# Optimizing an Antibody Fv Against an SseB N-Terminal Domain Protein

The target was the SseB protein N-terminal domain-containing protein from *Rhodopirellula*; the sequence shown may be one domain of it. The binder was an antibody Fv, with a heavy chain variable domain (HC) and a light chain variable domain (LC). Every structure and every binding result described here was computed, and none was measured.

Target sequence: MPADSDLNTNECRTAIQQRDAASLADCLMAHSYVLIHLRDEDDSDELGALTAELDGSPYLVAFTGQSSAAEFVELRADLFGDDEVGGFIVDGETLLDYIAEGYGLLLNADLKSMCRVDSELVSDVLDELNLD

Starting design: VH: DVQLQESGPSLVKPSQTLSLTCSVTGDSVSNFVWSWIRKFPGNRLEYMGYVEYDGSTYYNPSLKSRISITRDTSKNQYYLDLNSVTTEDTATYYCANLGGDYWGQGTLVTVSA VL: DIVLTQSPATLSVTPGNSVSLSCRASQSIKVILHWYQQKSHESPRLLIKFADKLESGIPSRFSGSGSGTDFTLSINSVETEDFGMYFCQQVRKNPRTFGGGTKLEIK

Folding the sequences together gives this model.
């Protein structure tokens, strides 16, 4: 099982604390991520990734590995119950593309390795990478 | 890295409100789901409740009419208020994150006339 | 509420011997059970998540097993720093609940 240490939260935390968009862009682009969605029943072709609201601001929830995503789902069994929980793997560029306008990024929610990137810093990372 | 410290009174009279503070250092209080847990004499642990990222809460049904958990992101703190205490609320109170990775040292609160 | 019953309540052991601590749930919690150690005058310390996942920094003499309703914490070759209280916790359903604890003491 790949370990979550590949992203090393200390490196990402330093870039976030310093608001260093270039270093954060490098950190995010070097890895793959897991996004979580609940399986839709019959109702639509909408497939949404899990989001959360922190201090009134929305965040895309993503995980730095399949083991981290699984740990979160099991830690938050109160939220998921017995429902089948799906996930999919994206690279860093695709991850950033999944972040809706005005959203931040929350990596490894509820886990010791959690990293939080507010929407302004996400925007700065997108600018650094010339992504819109 | 993350450290938690409980503070508040060590003695509270029956019928009063028990108010405790958990001070968080090493990370933002906004970055975790935070809980209060208490340990009664005789080593029984009770999970009291938690506050979510968005400020919403879960409270143990045994306490729901008496308990309030709040936070102040500007002070990097979260709080426990337990109303209408009795001697049965005498316990050591702990703050902790939801995952159980970080715990405060605990603070003994005695409820006595 | 899901009740966790820990046994025995007290376990006396000579250092160097191995022990097993039991935690039984009143209904299935799958593998969603954690083990904590608490020494005198200290806060709880997370040892094992999800029945058998040893936390970083915890000595390999600790191990966990079980699923459903029956869970075991094993300590191979108990050392003097291992004495104290051990609690299981289920996180499958709210309210999250703890077992009554097992006190591990020197024989």
């Amino acid at each position: 099982m790949p370990a979550d240490s590949d992203l090393n939260t200390n490196e990402c935390r330093t870039a976030i604390q310093q608001r260093d968009a270039a270093s954060l862009a490098d950190c995010l682009m070097a890895h793959s991520y897991v996004l979580i969605h609940l399986r839709d029943e019959d109702d639509s072709d909408e497939l949404g990734a899990l989001t959360a609201e922190l201090d009134g601001s929305p965040y895309l929830v993503a995980f730095t590995g399949q083991s981290s995503a699984a740990e979160f789902v099991e830690l938050r069994a109160d939220l998921f119950g017995d429902d089948e929980v799906g996930g999919f793997i994206v690279d860093g560029e695709t991850l950033l593309d999944y972040i809706a306008e005005g959203y931040g990024l929350l990596l490894n929610a509820d886990l010791k390795s959690m990293c939080r990137v507010d929407s302004e810093l996400v925007s700065d990372v997108l600018d650094e990478l010339n992504l819109d | 890295d993350v450290q938690l410290q409980e503070s508040g009174p060590s003695l509270v009279k029956p019928s009063q409100t028990l108010s405790l503070t958990c001070s968080v250092t090493g990370d933002s209080v906004s970055n975790f789901v935070w809980s209060w847990i208490r340990k009664f004499p005789g080593n029984r642990l009770e999970y009291m409740g938690y506050v979510e990222y968005d400020g919403s809460t879960y409270y143990n049904p045994s306490l729901k009419s008496r308990i309030s958990i709040t936070r102040d992101t500007s002070k990097n703190q979260y709080y426990l208020d337990l109303n209408s205490v009795t001697t049965e609320d005498t316990a050591t109170y702990y703050c902790a994150n939801l995952g159980g990775d970080y715990w405060g040292q605990g603070t003994l609160v005695t409820v006595s006339a | 509420d899901i009740v966790l019953t820990q046994s025995p309540a007290t376990l006396s052991v000579t250092p160097g011997n191995s022990v097993s601590l039991s935690c039984r749930a009143s209904q299935s919690i799958k593998v969603i059970l954690h083990w904590y150690q608490q020494k005198s005058h200290e806060s709880p310390r997370l040892l094992i998540k999800f029945a058998d996942k040893l936390e970083s920094g915890i000595p390999s003499r600790f191990s966990g097993s079980g699923s459903g309703t029956d869970f075991t914490l094993s300590i191979n070759s108990v050392e003097t720093e291992d004495f104290g209280m051990y609690f299981c916790q289920q996180v499958r359903k709210n309210p999250r609940t703890f077992g009554g604890g097992t006190k591990l003491e020197i024989k």

Residues are numbered sequentially along each chain, so antibody numbers may differ from standard schemes.

In the starting model, HC lay over target strand residues E53 and L54 and the loop residues D55, D110, K112 and M114. HC Y53 packed on target L54 and D110 and hydrogen-bonded to D110, while HC E52 formed a salt bridge with target R76. HC L98 packed on that same arginine. LC faced a more acidic surface. Its R96 formed a salt bridge with target D78, its K30 and R92 paired with target D82, and its K49 paired with target E71. LC F50 packed on target E71, E74 and L75.

Each mutant below was built on the best design so far, called the baseline, and compared with it. The starting design was the first baseline.

## 1. LC R96→S

The mutation LC R96→S was predicted to impair binding severely, so the baseline stayed as it was. R96, in CDR-L3, had formed a salt bridge with target D78 and a hydrogen bond to the backbone of target L75, despite lying near the like-charged R76. With serine there, the model did not settle on a trustworthy pose. The likely reason is the loss of a positive charge opposite D78, which short, neutral serine cannot replace.

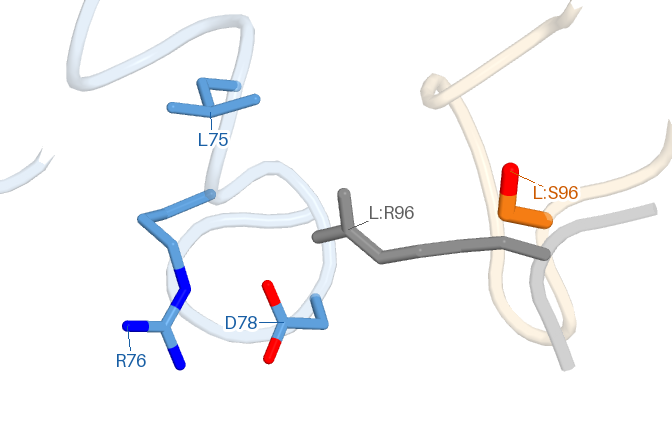
LC R96→S near target L75, R76 and D78, with the old side chain in gray, the new one in orange and target residues in blue. Here and below, any dashes link polar atoms that lie close in one sampled model; the text counts only contacts that most of the models share.

## 2. HC L98→D with LC V31→N

This mutant combined HC L98→D in CDR-H3 with LC V31→N in CDR-L1. Together they were predicted to impair binding severely, and the baseline was kept. L98 had packed on target R76, and V31 had made only slight contact with target E74. No reliable pose emerged for the double mutant, so its new contacts cannot be read. An acid near R76 might have looked attractive on charge alone; the result suggests that nonpolar bulk mattered more at position 98, though the pair was never separated.

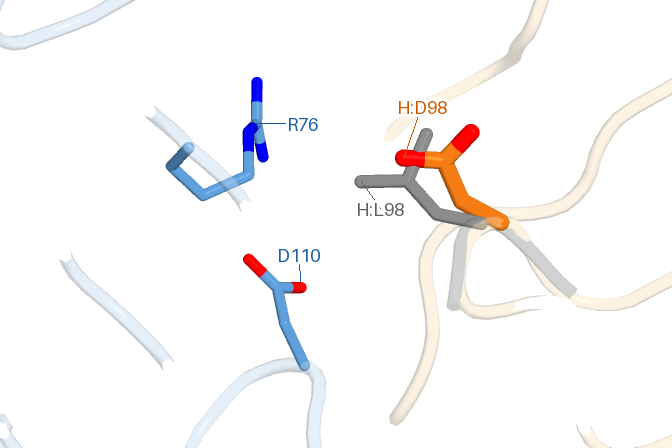
HC L98→D near target R76 and D110, with the mutant laid onto the earlier design's pose.

## 3. HC Y53→E

Replacing the CDR-H2 tyrosine in HC Y53→E was predicted to leave binding about unchanged, and the baseline was not replaced. Y53 had packed on target L54 and D110, hydrogen-bonded to D110, and shared a backbone-to-backbone hydrogen bond with target D55. Glutamate kept the packing on L54 but brought a negative charge close to D110. Elsewhere, HC F32 now packed on D110 and HC L98 on target L75. Those new contacts may have offset the lost ones.

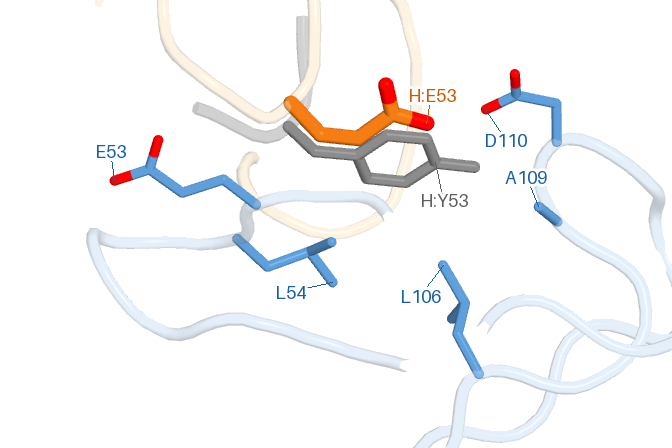
HC Y53→E near target E53, L54, L106, A109 and D110.

## 4. HC F32→V

The mutation HC F32→V, in CDR-H1, was predicted to impair binding severely, leaving the baseline in place. F32 had made only light contact with target L111 and M114, and the valine mutant gave no dependable pose. Valine is also nonpolar but is smaller and lacks the aromatic ring, so lost bulk is a plausible cause. Contacts that slight do not by themselves explain so large an effect.

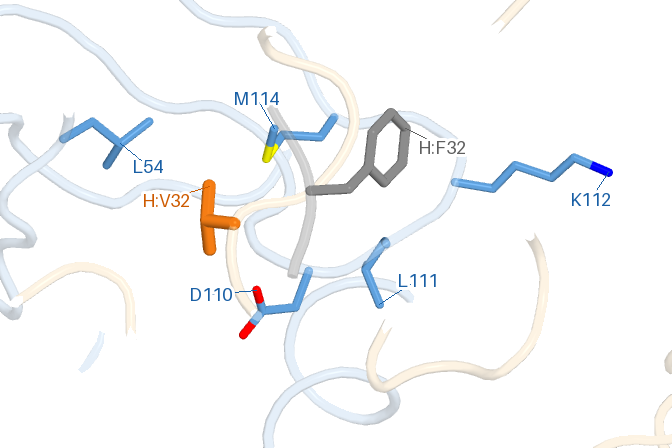
HC F32→V near target L54, D110, L111, K112 and M114.

## 5. LC I32→Y

In CDR-L1, LC I32→Y was predicted to impair binding, and the baseline stood. I32 had sat near target E74 and A77 without making much of either. Tyrosine is considerably larger, and the model found no convincing placement for the mutant. The added bulk may have been hard to accommodate beside the helix carrying E74 and A77.

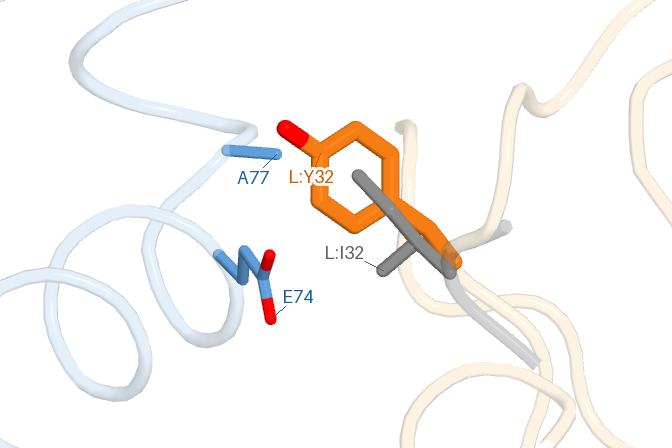
LC I32→Y near target E74 and A77.

## 6. HC Y53→E with HC L98→I

Here HC Y53→E was paired with HC L98→I. The combination was predicted to bind about as well as the baseline, which therefore did not change. As in the single mutant, E53 packed on target L54 and placed its charge near D110, without the tyrosine's hydrogen bonds. I98 packed on target R76, as leucine had, and also on L75. Isoleucine is nonpolar and similar in size to leucine, which probably explains why the exchange was tolerated.

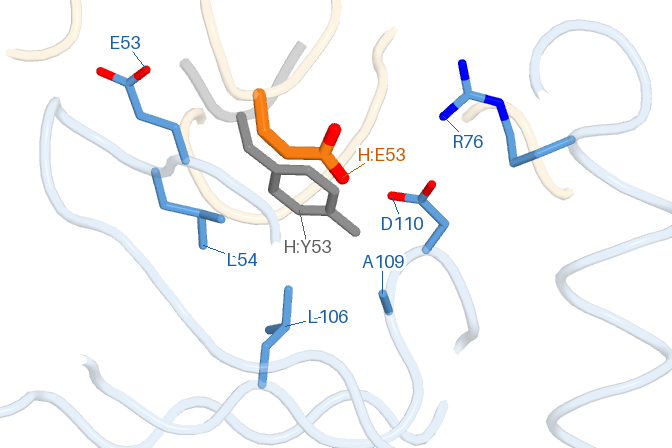
HC Y53→E near target E53, L54, R76, L106, A109 and D110.

## 7. LC N94→L

The CDR-L3 mutation LC N94→L was predicted to improve binding, and it was carried forward into a new baseline. N94 had made only slight contact with target D78, whereas L94 packed against it. Leucine's larger nonpolar surface may have filled this part of the interface better, even though its neighbor is an acid.

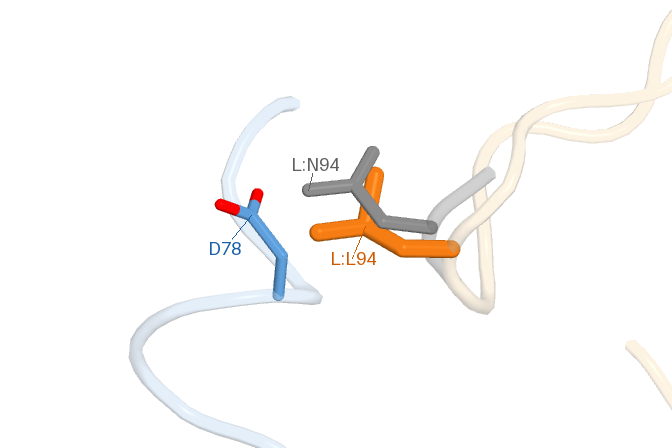
LC N94→L near target D78.

## 8. HC N31→Y with LC R92→H

This mutant joined HC N31→Y in CDR-H1 to LC R92→H in CDR-L3. It was predicted to leave binding essentially level with the baseline, which was retained. N31 had packed on target M114 and R116 and hydrogen-bonded to R116; Y31 kept all of this and added packing on L54. On the other chain, H92 gave up the salt bridge with target D82 and made only slight contact with A77. HC Y53 also lost its packing on D110. Gains at position 31 may have balanced losses elsewhere, but the two mutations were not tested apart.

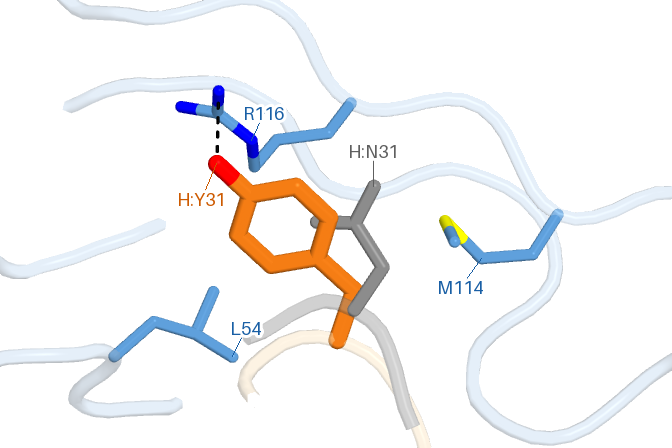
HC N31→Y near target L54, M114 and R116.

## 9. HC S30→D

Introducing an acid through HC S30→D was predicted to impair binding, so the baseline was unchanged. S30, in CDR-H1, had hydrogen-bonded to target D55. D30 instead sat near D55 with the same negative charge, although it formed a salt bridge with target R116. The repulsion from D55 probably cost more than the new salt bridge returned.

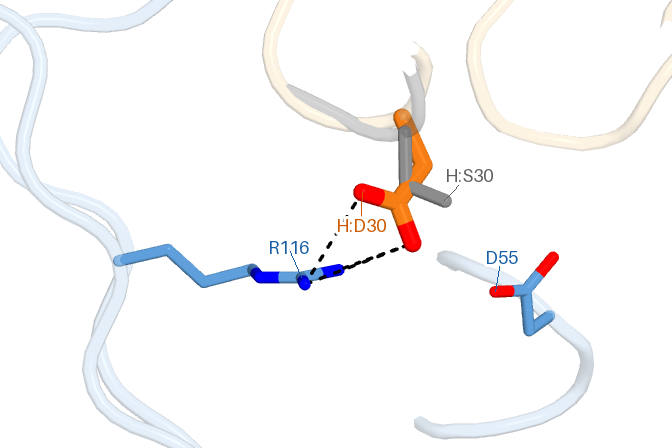
HC S30→D near target D55 and R116.

## 10. HC D54→N with LC R92→H

The pair HC D54→N, in CDR-H2, and LC R92→H was predicted to make no real difference to binding, and the baseline remained. D54 had lain close to target E53, acid against acid; N54 removed that clash of charge but made little contact of its own. H92 again lacked the salt bridge with target D82, touching D82 and A77 only lightly. Relief at one position may have compensated for loss at the other, though the combination cannot show this.

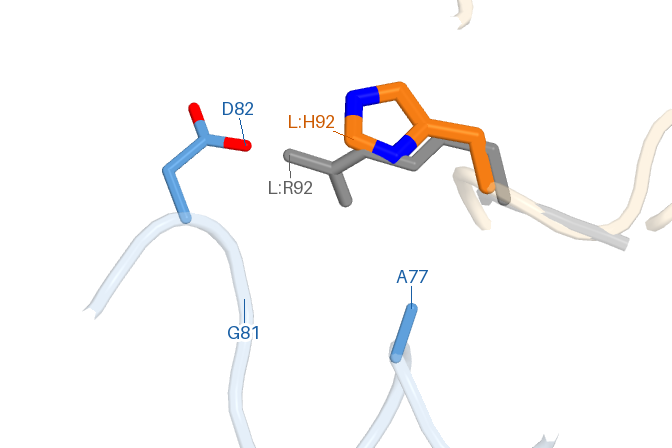
LC R92→H near target A77, G81 and D82.

## 11. LC I32→S with LC V91→T

Two light chain mutations, LC I32→S and LC V91→T, were together predicted to improve binding, and both entered the new baseline. I32 had only brushed target E74 and A77, while S32 hydrogen-bonded to E74. T91 remained a light contact, near E74, L75 and A77, and LC R92 now packed on A77. A small polar side chain at position 32 plausibly suits the acidic E74, but the share owed to each mutation is unknown.

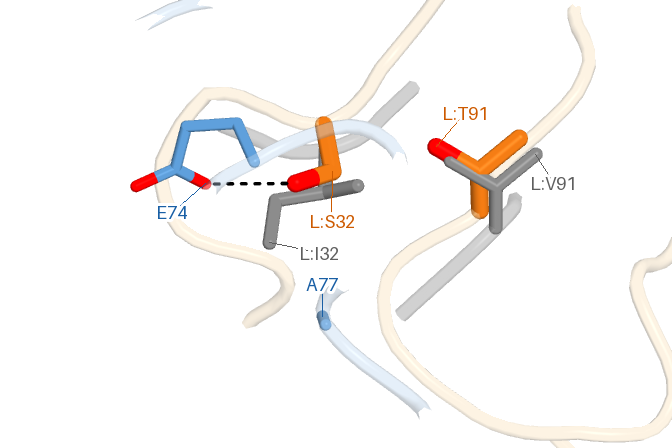
LC I32→S and LC V91→T near target E74 and A77.

## 12. LC R92→I with LC R96→H

This mutant replaced two CDR-L3 arginines through LC R92→I and LC R96→H. It was predicted to impair binding severely, and the baseline was kept. R92 had packed on target A77 and formed a salt bridge with D82; I92 retained only a faint contact with A77. R96 had hydrogen-bonded to the backbone of target L75, and H96 held no steady contact. HC L98 gained packing on L75, evidently too little to compensate. Loss of positive charge facing an acidic surface is the likeliest reason, without showing which arginine mattered more here.

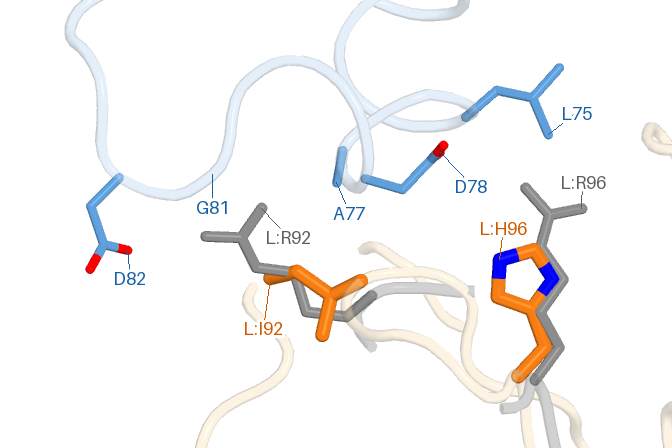
LC R92→I and LC R96→H near target L75, A77, D78, G81 and D82.

## 13. LC F50→Q

In CDR-L2, LC F50→Q was predicted to improve binding and became part of the new baseline. F50 had packed on target E71, E74 and L75. Q50 still packed on the two glutamates but not on L75, while LC T91 gained a hydrogen bond to the backbone of E74. These modest, mixed changes do not clearly explain the improvement.

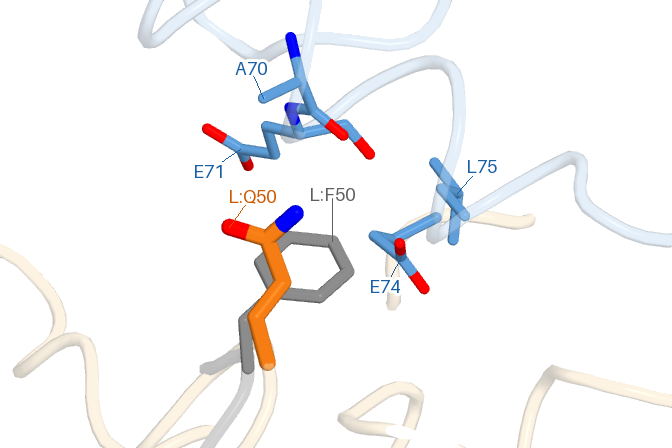
LC F50→Q near target A70, E71, E74 and L75.

## 14. HC N31→P

The CDR-H1 mutation HC N31→P was predicted to improve binding, and it too was carried forward. N31 had packed on target M114 and hydrogen-bonded to R116. P31 gave up that hydrogen bond but packed on L54, L106, M114 and R116. Nearby, HC D27 formed a salt bridge with target R13, and HC V29 packed on I16 and made a backbone-to-backbone hydrogen bond with R116. HC S30 lost its hydrogen bond to D55. A nonpolar side chain probably suited the neighboring L54, L106 and M114 better than asparagine did.

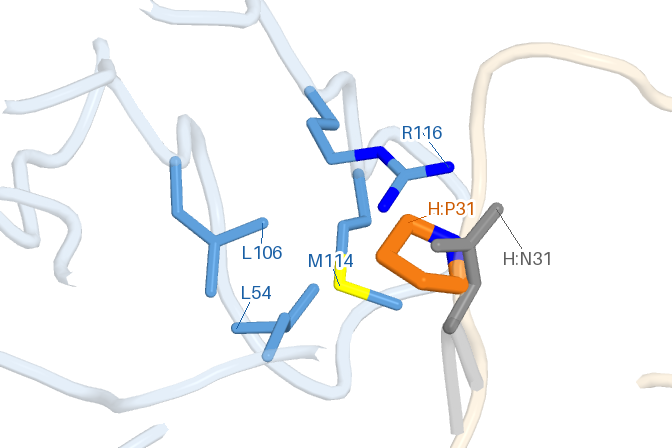
HC N31→P near target L54, L106, M114 and R116.

## 15. LC Q50→F

Restoring the original aromatic residue with LC Q50→F was predicted to leave binding about the same, and the baseline kept its glutamine. Q50 had hydrogen-bonded to the backbone of target E71 and packed on E71 and E74. F50 lost the hydrogen bond but regained packing on L75, while the salt bridge between LC E55 and target K112 disappeared. Nonpolar packing may have made up for the lost polar contacts, so in this background neither residue was clearly preferred.

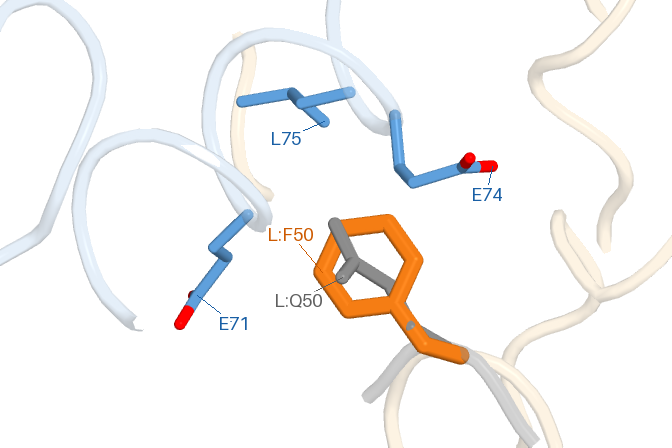
LC Q50→F near target E71, E74 and L75.

## 16. HC G99→L

The CDR-H3 mutation HC G99→L was predicted to impair binding severely, and the baseline was retained. G99 had made slight contact with target L75 and D110. L99 packed on L75, yet the salt bridge between LC E55 and target K112 was lost. The added bulk may have disturbed a closely fitted region, although the contacts alone do not account for the size of the effect.

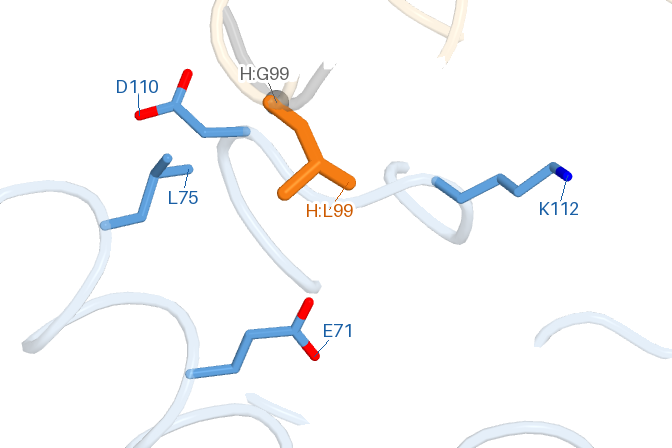
HC G99→L near target E71, L75, D110 and K112.

## The best design

The best design was the baseline reached with HC N31→P. It also carried LC N94→L, LC I32→S, LC V91→T and LC F50→Q, and was predicted to bind far better than the starting design, with a confidently modelled interface.

Best design: VH: DVQLQESGPSLVKPSQTLSLTCSVTGDSVSPFVWSWIRKFPGNRLEYMGYVEYDGSTYYNPSLKSRISITRDTSKNQYYLDLNSVTTEDTATYYCANLGGDYWGQGTLVTVSA VL: DIVLTQSPATLSVTPGNSVSLSCRASQSIKVSLHWYQQKSHESPRLLIKQADKLESGIPSRFSGSGSGTDFTLSINSVETEDFGMYFCQQTRKLPRTFGGGTKLEIK

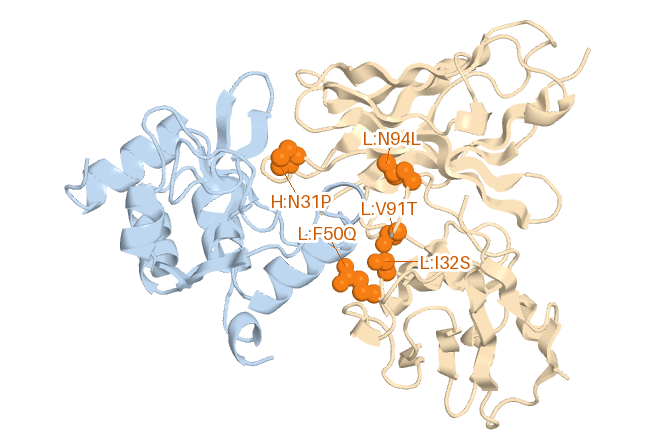
The whole final complex, with the target in pale blue, the binder in pale orange and the side chains that differ from the start as orange spheres.

## What this target wants from a binder

On the light chain, the predictions favored positive charge facing the target's acidic patch. Arginine at LC 96, beside target D78, was the clearest case: serine alone was severely unfavorable, and histidine failed alongside a second mutation. LC R92 was less certain, since histidine there was tolerated in two combinations. At LC 32, near target E74, bulky tyrosine was unfavorable, while small, polar serine belonged to a favorable pair. Leucine was favored over asparagine at LC 94, and LC 50 accepted either glutamine or phenylalanine in the later background.

On the heavy chain, the predictions favored proline at HC 31, against target L54, L106 and M114, and the full aromatic ring of phenylalanine at HC 32. HC 98 appeared to want a nonpolar side chain, as isoleucine was tolerated and aspartate was not, though both were tested in pairs. HC 53 was more forgiving, accepting glutamate in place of tyrosine.

What the predictions disfavored was an added acid at HC 30, near target D55, bulk at HC 99, where glycine was preferred, and the removal of arginine from LC 96.